Shaping a minibinder against a c-type cytochrome

A surface made largely of loops, with aromatic and other nonpolar side chains scattered among charged ones, poses a problem: a binder must cover the greasy parts without stranding polar groups away from water. Here that surface belongs to a c-type cytochrome from Reinekea sp., and the binder is a helical protein of 94 residues. All structures and binding outcomes come from computation, not experiment.

Target sequence: MKFLKFCSVLLTLSWLSLANGAMADNNGEVLYNQYCSVCHGVIGQGDDRWPGLNDTGDMTAPPHNEKGHTWRHSSDDLVKMTLMGYRDPYNATEILTMPAYEGLLTEHQVLSIIEHIKSWWTPDQIENQRKLNQ

Starting binder: MESEAERRRERRRRLVERLGEYVEELLKEEGIEMTEEEREAWERLKEELEELPPKEAKEAILEFMKKSEEIFMLIYDAFMAIYIDDPELFPFPF

The two are predicted to dock like this:
């Protein structure tokens, strides 16, 4: 009887080990602070100069919090823009205004970042974005 | 065969056309009505975005923001949406 109880405990521990390895890669707050906050602010407040230009004449990073318009875009569109980057329409150069994150972030990681950003939105803004995702 | 300059002008014209259509759709969906002053400024801005050199066109956008931050933010949303669907419409370089 003592042998069978020992084997059951070992089997349950191996399943727990596999589950733990996946969770750290999808922390939206950690990913936002690593890739986004330098431009968009730690609390999504945007660049202090927004809606204004940086030193090279490009538009500064907009807010992601309730004072911006990130909530007016579907999650699919936000993922596309994050992966492909963005260039202001009247720039004199090919330089992206927002860098492309393709190859640095997966779609799932960007969706996790969006979930963190949504924590700053009002209930009406969350509902608006929910309808866009339908 | 079109010259490169002609292709850039056509992309710019199409970009402004798409911008106009998108902003009007957003206004309708959101139930936002422009004042007469905002409407006049918006119609002038579309002409400026099609015709002015890049630096002056960018300045015209920022000047428009002073008249209406609400409509300016819809213009910015529209540019983002157009870029996602058709980045080649963004003429480059001017």
């Amino acid at each position: 009887m003592k042998f069978l109880k020992f084997c059951s405990v070992l089997l349950t521990l191996s399943w727990l080990s596999l589950a733990n390895g996946a969770m750290a890669d999808n922390n939206g707050e950690v990913l936002y602070n690593q890739y986004c906050s330098v431009c968009h602010g730690v609390i999504g407040q945007g660049d202090d100069r927004w809606p204004g230009l940086n030193d090279t004449g490009d538009m500064t990073a907009p807010p992601h919090n309730e004072k911006g318009h990130t909530w007016r875009h579907s999650s699919d569109d936000l993922v596309k823009m994050t992966l492909m980057g963005y260039r202001d329409p009247y720039n004199a150069t090919e330089i992206l205004t927002m860098p492309a994150y393709e190859g640095l972030l997966t779609e799932h990681q960007v969706l996790s970042i969006i979930e963190h950003i949504k924590s700053w939105w009002t209930p009406d803004q969350i509902e608006n974005q929910r309808k866009l995702n339908q | 065969m079109e010259s490169e300059a002609e292709r850039r002008r056509e992309r710019r014209r199409r970009l402004v056309e798409r911008l106009g259509e998108y902003v009007e759709e957003l206004l309708k969906e959101e139930g936002i009505e422009m004042t007469e002053e905002e409407r006049e400024a918006w119609e002038r801005l579309k002409e400026e975005l099609e015709e002015l050199p890049p630096k002056e066109a960018k300045e015209a956008i920022l000047e428009f923001m002073k008249k209406s931050e609400e409509i300016f933010m819809l213009i910015y949303d529209a540019f983002m949406a157009i870029y996602i669907d058709d980045p080649e419409l963004f003429p480059f370089p001017f």

Each trial alters the running best, initially the starting binder, and is compared with it. Substitutions are kept only where stated.

Trial 1 changes glutamate 30 to leucine, isoleucine 61 to glutamine and phenylalanine 79 to methionine. Predicted binding is about the same. Leu30 still touches target Arg72 but cannot keep the salt bridge, Gln61 only grazes target Tyr90, and Met79 takes over the ring's contact with target Pro89.

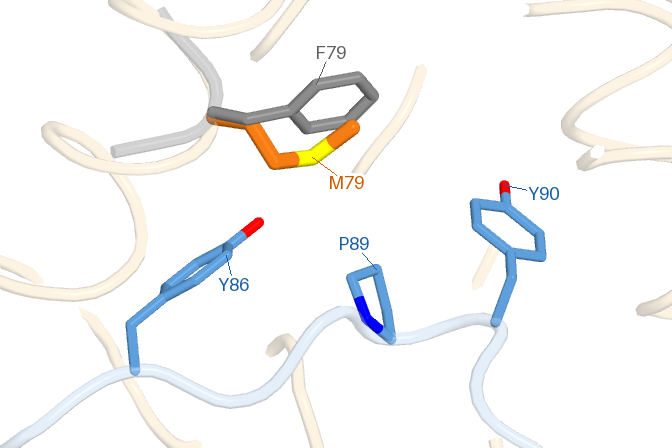
Binder phenylalanine 79 (gray, old) to methionine (orange, new), with target Tyr86, Pro89 and Tyr90 in blue. Here and below, any dashes link polar atoms that lie close in one sampled model; the discussion ignores those that don't recur across predictions.

Trial 2 changes phenylalanine 79 to leucine, and the design is predicted to bind about as well. Leucine in the fourth helix still rests against target Pro89, suggesting that this contact does not require an aromatic ring.

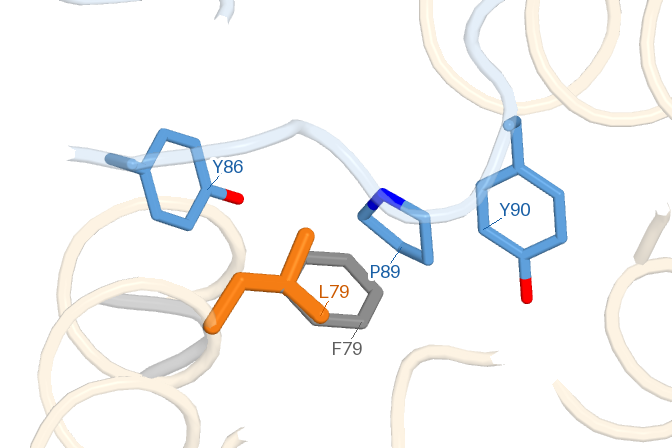
Phenylalanine 79 to leucine, with target Tyr86, Pro89 and Tyr90.

Trial 3 combines phenylalanine 72 to arginine, phenylalanine 79 to glycine and phenylalanine 92 to leucine. The result is predicted to bind far worse. The new arginine still meets target Pro51, but Gly79 loses target Pro89. In the binder's tail, Leu92 gives up target Thr93 and Glu94 and scarcely reaches Arg87. Lost nonpolar contact is a likely cause, though no single substitution can be blamed.

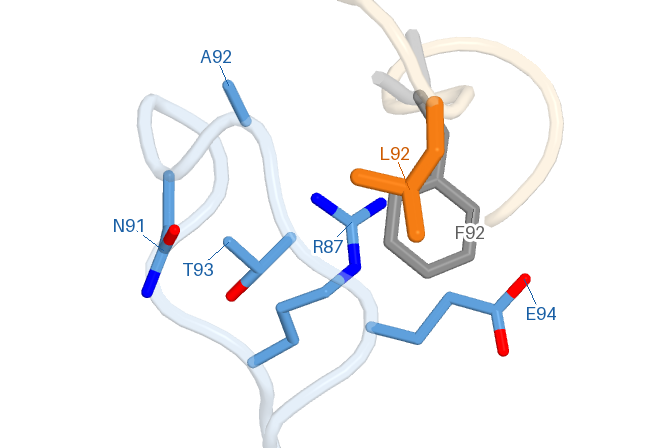
Phenylalanine 92 to leucine, with target Arg87, Thr93 and Glu94.

Trial 4, phenylalanine 79 to alanine, is predicted to bind worse. The methyl group falls short of target Pro89 and only brushes Tyr86. Since leucine and methionine both reach the proline, the position appears to need nonpolar bulk.

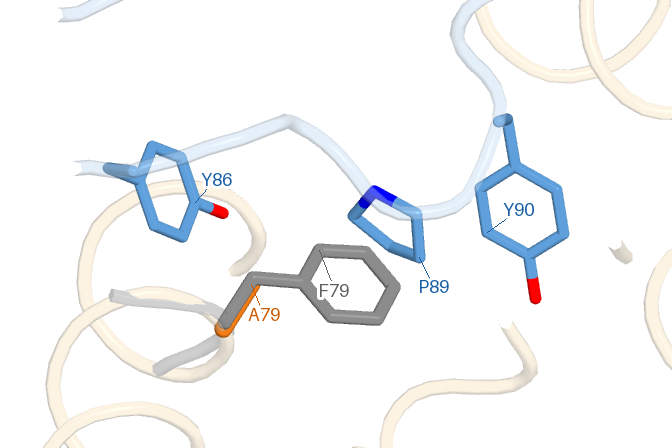
Phenylalanine 79 to alanine, with target Tyr86, Pro89 and Tyr90.

Trial 5 changes arginine 12 to glycine, lysine 58 to leucine and tyrosine 83 to phenylalanine, with little change in predicted binding. Leu58, in the third helix, stays against target Leu53 and Tyr90 but forfeits the lysine's salt bridge to Asp58 and hydrogen bonds to Gly57 and Asn91. Phe83 retains target Met84 and Tyr86, and position 12 had little contact to lose. The lysine's polar bonds seem dispensable in this combination.

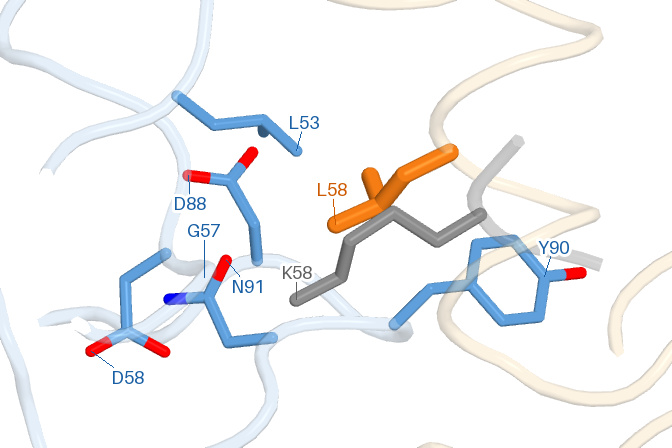
Lysine 58 to leucine, with target Leu53, Gly57, Asp58, Tyr90 and Asn91.

Trial 6, lysine 58 to glutamine, is predicted to bind better and becomes the running best. Glutamine keeps the contact with target Leu53 and trades the lysine's polar partners for a hydrogen bond to target Asp88. A neutral amide may be cheaper to bury than a charge, but the contacts alone do not explain the gain.

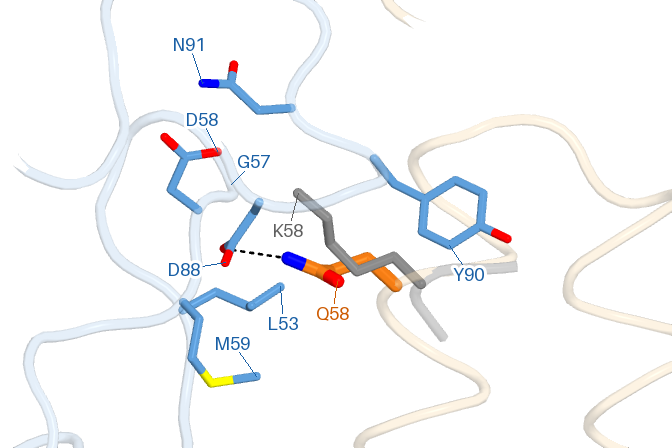
Lysine 58 to glutamine, with target Leu53, Asp58, Asp88 and Asn91.

Trial 7, isoleucine 84 to leucine, leaves predicted binding essentially unchanged. Both isomers lie against Asp77, Lys80 and Met81 on a target helix, so the branching seems to matter little.

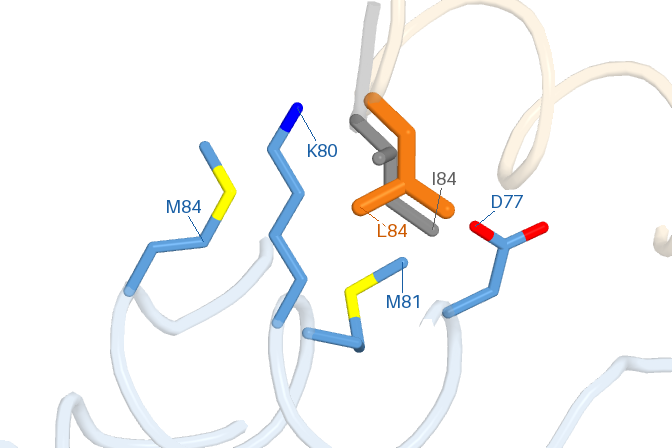
Isoleucine 84 to leucine, with target Asp77, Lys80 and Met81.

Trial 8 combines tyrosine 76 to glutamate, methionine 80 to isoleucine and proline 91 to lysine. This design is predicted to bind better, and all three substitutions are carried forward. Ile80 adds target His73 to the methionine's contacts with Met81 and Tyr86, while binder Leu74 and Asp77 settle against target Arg72. Lys91 makes little contact. Glu76 looks unfavorable, abandoning target Trp50 and Pro62 and approaching the like charge of Asp88, so the credit cannot be assigned. In this model, binder Gln58 touches target Leu53, Met59 and Tyr90 and bonds to Asn91.

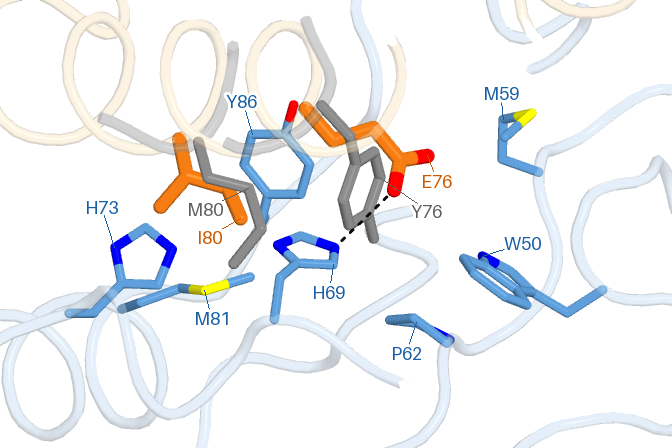
Methionine 80 to isoleucine and tyrosine 76 to glutamate, with target Trp50, Pro62, His73, Met81 and Tyr86.

Trial 9, glutamate 50 to aspartate, makes no real difference to predicted binding. Either acid, on the second helix, merely skims target Tyr90.

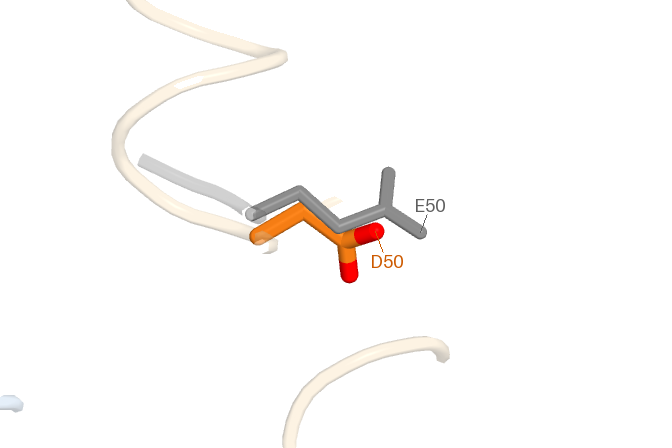
Glutamate 50 to aspartate, with no target residue near enough to draw.

Trial 10 changes glutamate 50 to methionine, glutamate 69 to phenylalanine and aspartate 77 to serine. It is predicted to bind about equally well. Met50 stays peripheral, and Phe69 gains contact with target Trp50. Ser77 keeps the hydrogen bond to target His73 but loses the one to His69. Gain and loss may cancel.

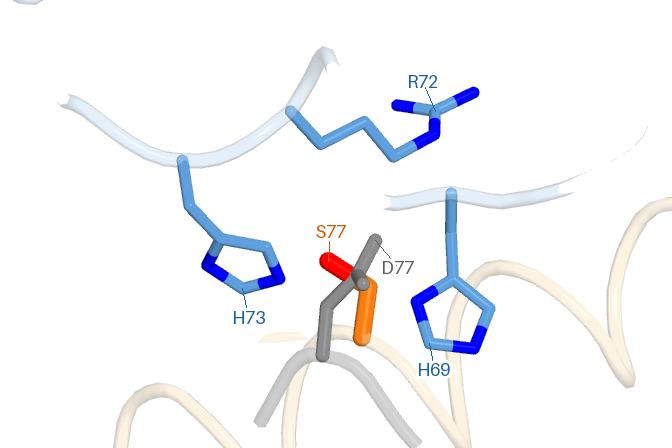
Aspartate 77 to serine, with target His69, Arg72 and His73.

Trial 11 changes proline 54 to leucine, and predicted binding holds steady. Leucine in the third helix reaches target Tyr90 more fully, but binder Gln58 loses touch with target Met59.

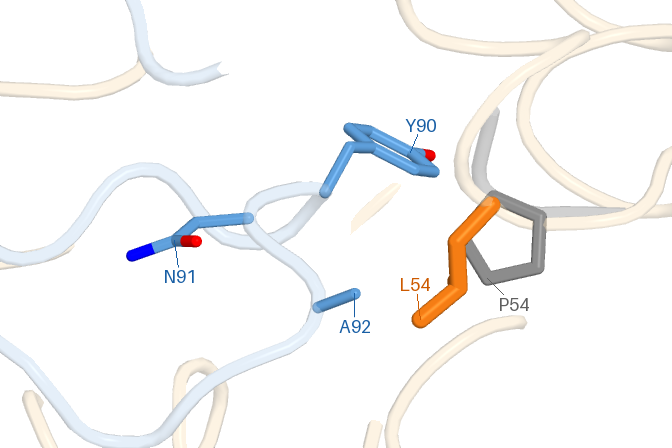
Proline 54 to leucine, with target Tyr90, Asn91 and Ala92.

Trial 12 combines glutamate 50 to glutamine, glutamine 58 to arginine and isoleucine 80 to phenylalanine. Binding is predicted to be similar. Gln50 has no lasting contact. Arg58 preserves the nonpolar contacts and swaps the bond to target Asn91 for a salt bridge to Asp88. Phe80 reaches target Asp77 and Leu78 but leaves Tyr86. Both larger side chains seem to be accommodated, without net benefit.

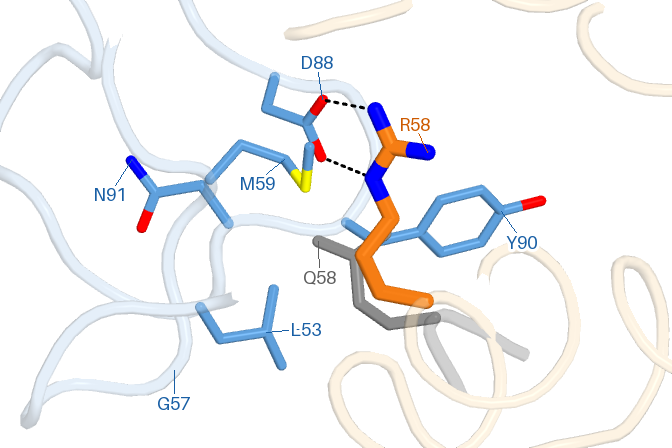
Glutamine 58 to arginine, with target Leu53, Met59, Asp88, Tyr90 and Asn91.

Trial 13, glutamate 69 to arginine, is predicted to bind much as before. Arginine lies against target Trp50, which glutamate hardly reached, yet neither that contact nor the reversed charge appears to count for much.

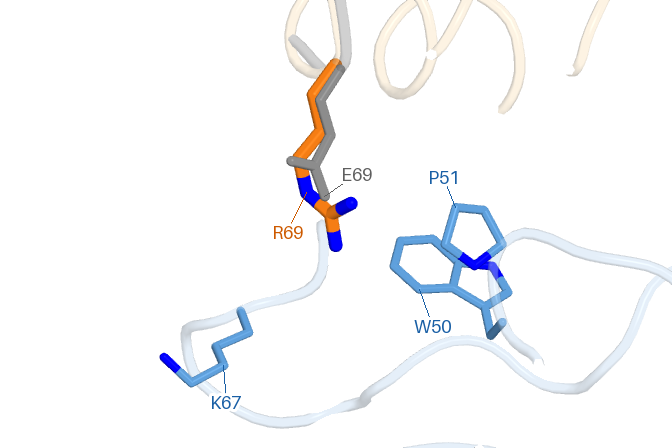
Glutamate 69 to arginine, with target Trp50, Pro51 and Lys67.

Trial 14 changes valine 23 to phenylalanine, glutamine 58 to glycine and glutamate 76 to phenylalanine. The design is predicted to bind worse. Position 23 stays off the interface, and Phe76 replaces a charge repulsion with contacts to target Trp50, Met59, Pro62 and Tyr86. However, Gly58 loses the glutamine's contacts, and binder Leu49 and Ala57 release target Tyr90. Loosening around that tyrosine may outweigh the new ring.

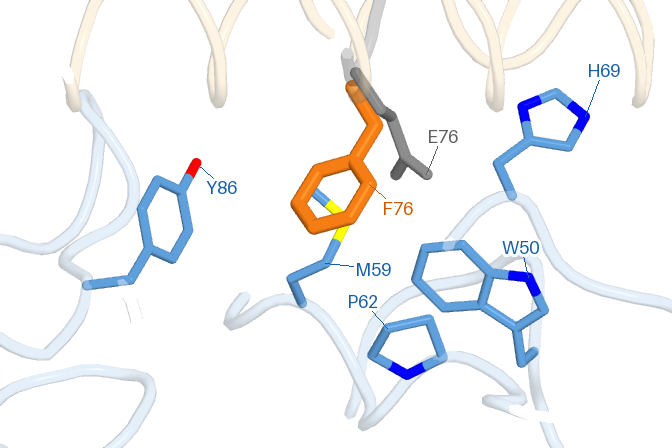
Glutamate 76 to phenylalanine, with target Trp50, Met59, Pro62 and Tyr86.

Trial 15, leucine 74 to glutamate, is predicted to bind worse. This fourth-helix position trades its nonpolar contact with target Arg72 for a salt bridge. Binder Asp77 also pairs with that arginine, while binder Glu30 loses its packing there. Crowding acids around one charge probably fails to repay the cost of removing their water.

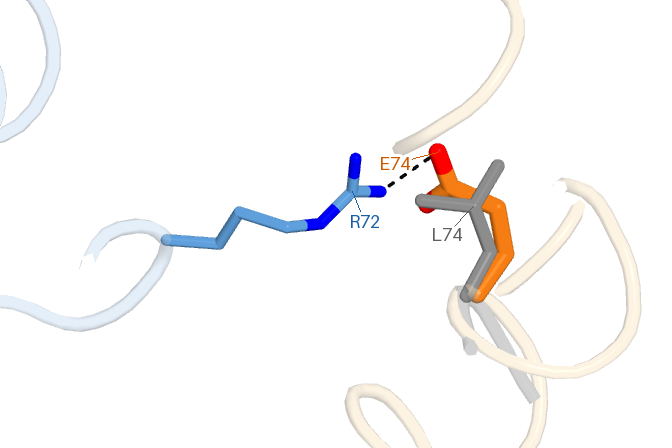
Leucine 74 to glutamate, with target Arg72.

Trial 16 combines proline 54 to lysine, phenylalanine 72 to arginine and phenylalanine 79 to leucine, and is predicted to bind worse. Lys54 pairs with target Glu94 but approaches the positive Arg87. The arginine at 72 loses target Met59, and binder Leu49 and Ala57 let go of target Tyr90. Leu79 keeps target Pro89 and was tolerated alone earlier, so suspicion falls on the new charges.

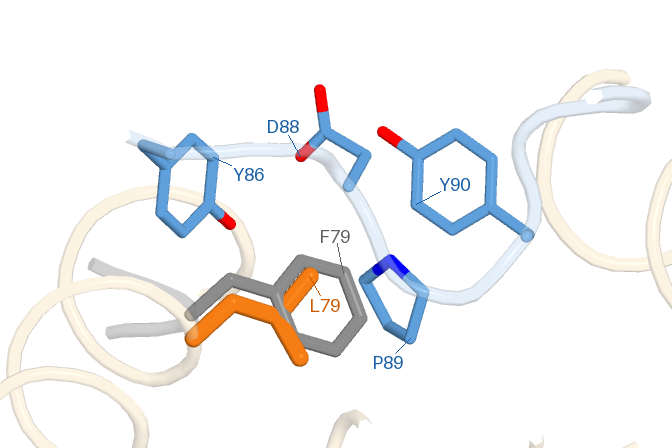
Phenylalanine 79 to leucine, with target Tyr86, Asp88, Pro89 and Tyr90.

Trial 17, leucine 62 to methionine, leaves predicted binding about level. From the third helix, both side chains cover target Gly52, Leu53 and Met59, a patch that seems to accept either shape.

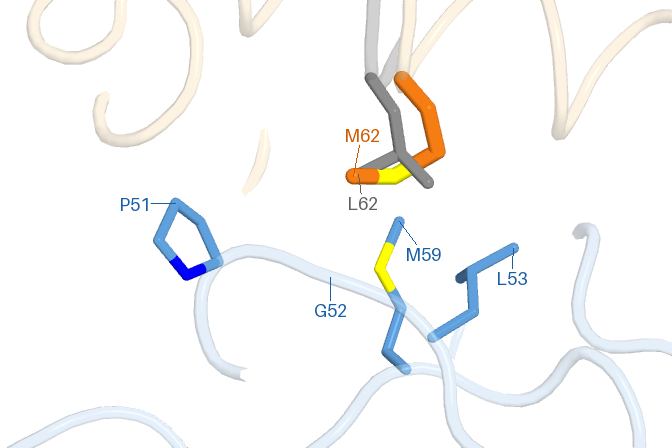
Leucine 62 to methionine, with target Gly52, Leu53 and Met59.

The best design overall comes from trial 8 and carries Gln58, Glu76, Ile80 and Lys91. It is predicted to bind better than the start, with a confidently modelled interface.

Final binder: MESEAERRRERRRRLVERLGEYVEELLKEEGIEMTEEEREAWERLKEELEELPPKEAQEAILEFMKKSEEIFMLIEDAFIAIYIDDPELFKFPF

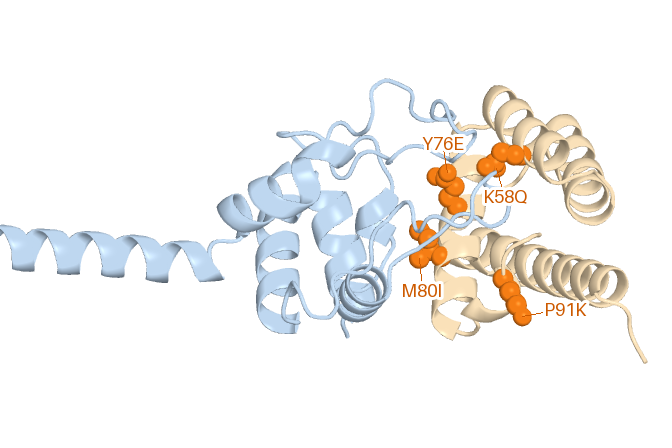
The final complex, with the target pale blue, the binder pale orange and the substituted side chains as orange spheres.

The predictions favor a largely nonpolar interface built on the binder's third and fourth helices and tail. Binder position 79 needs a sizeable hydrophobic side chain against target Pro89, and position 74 does better with leucine than with an acid beside target Arg72. At position 58, glutamine is favored over lysine. Binder positions 62, 80 and 84 accept more than one hydrophobic shape, while 50 and 69 tolerate varied chemistry.

Evidence from combined substitutions also favors keeping binder Phe72 against target Trp50, Pro51 and Met59, keeping Phe92 along the target's Arg87 to Glu94 loop, and preserving the hold of binder Leu49 and Ala57 on target Tyr90. The changes to avoid, by these predictions, are shrinking the side chain at 79, probably stripping the one at 58, and giving up nonpolar contact for a charge merely because a salt bridge can form.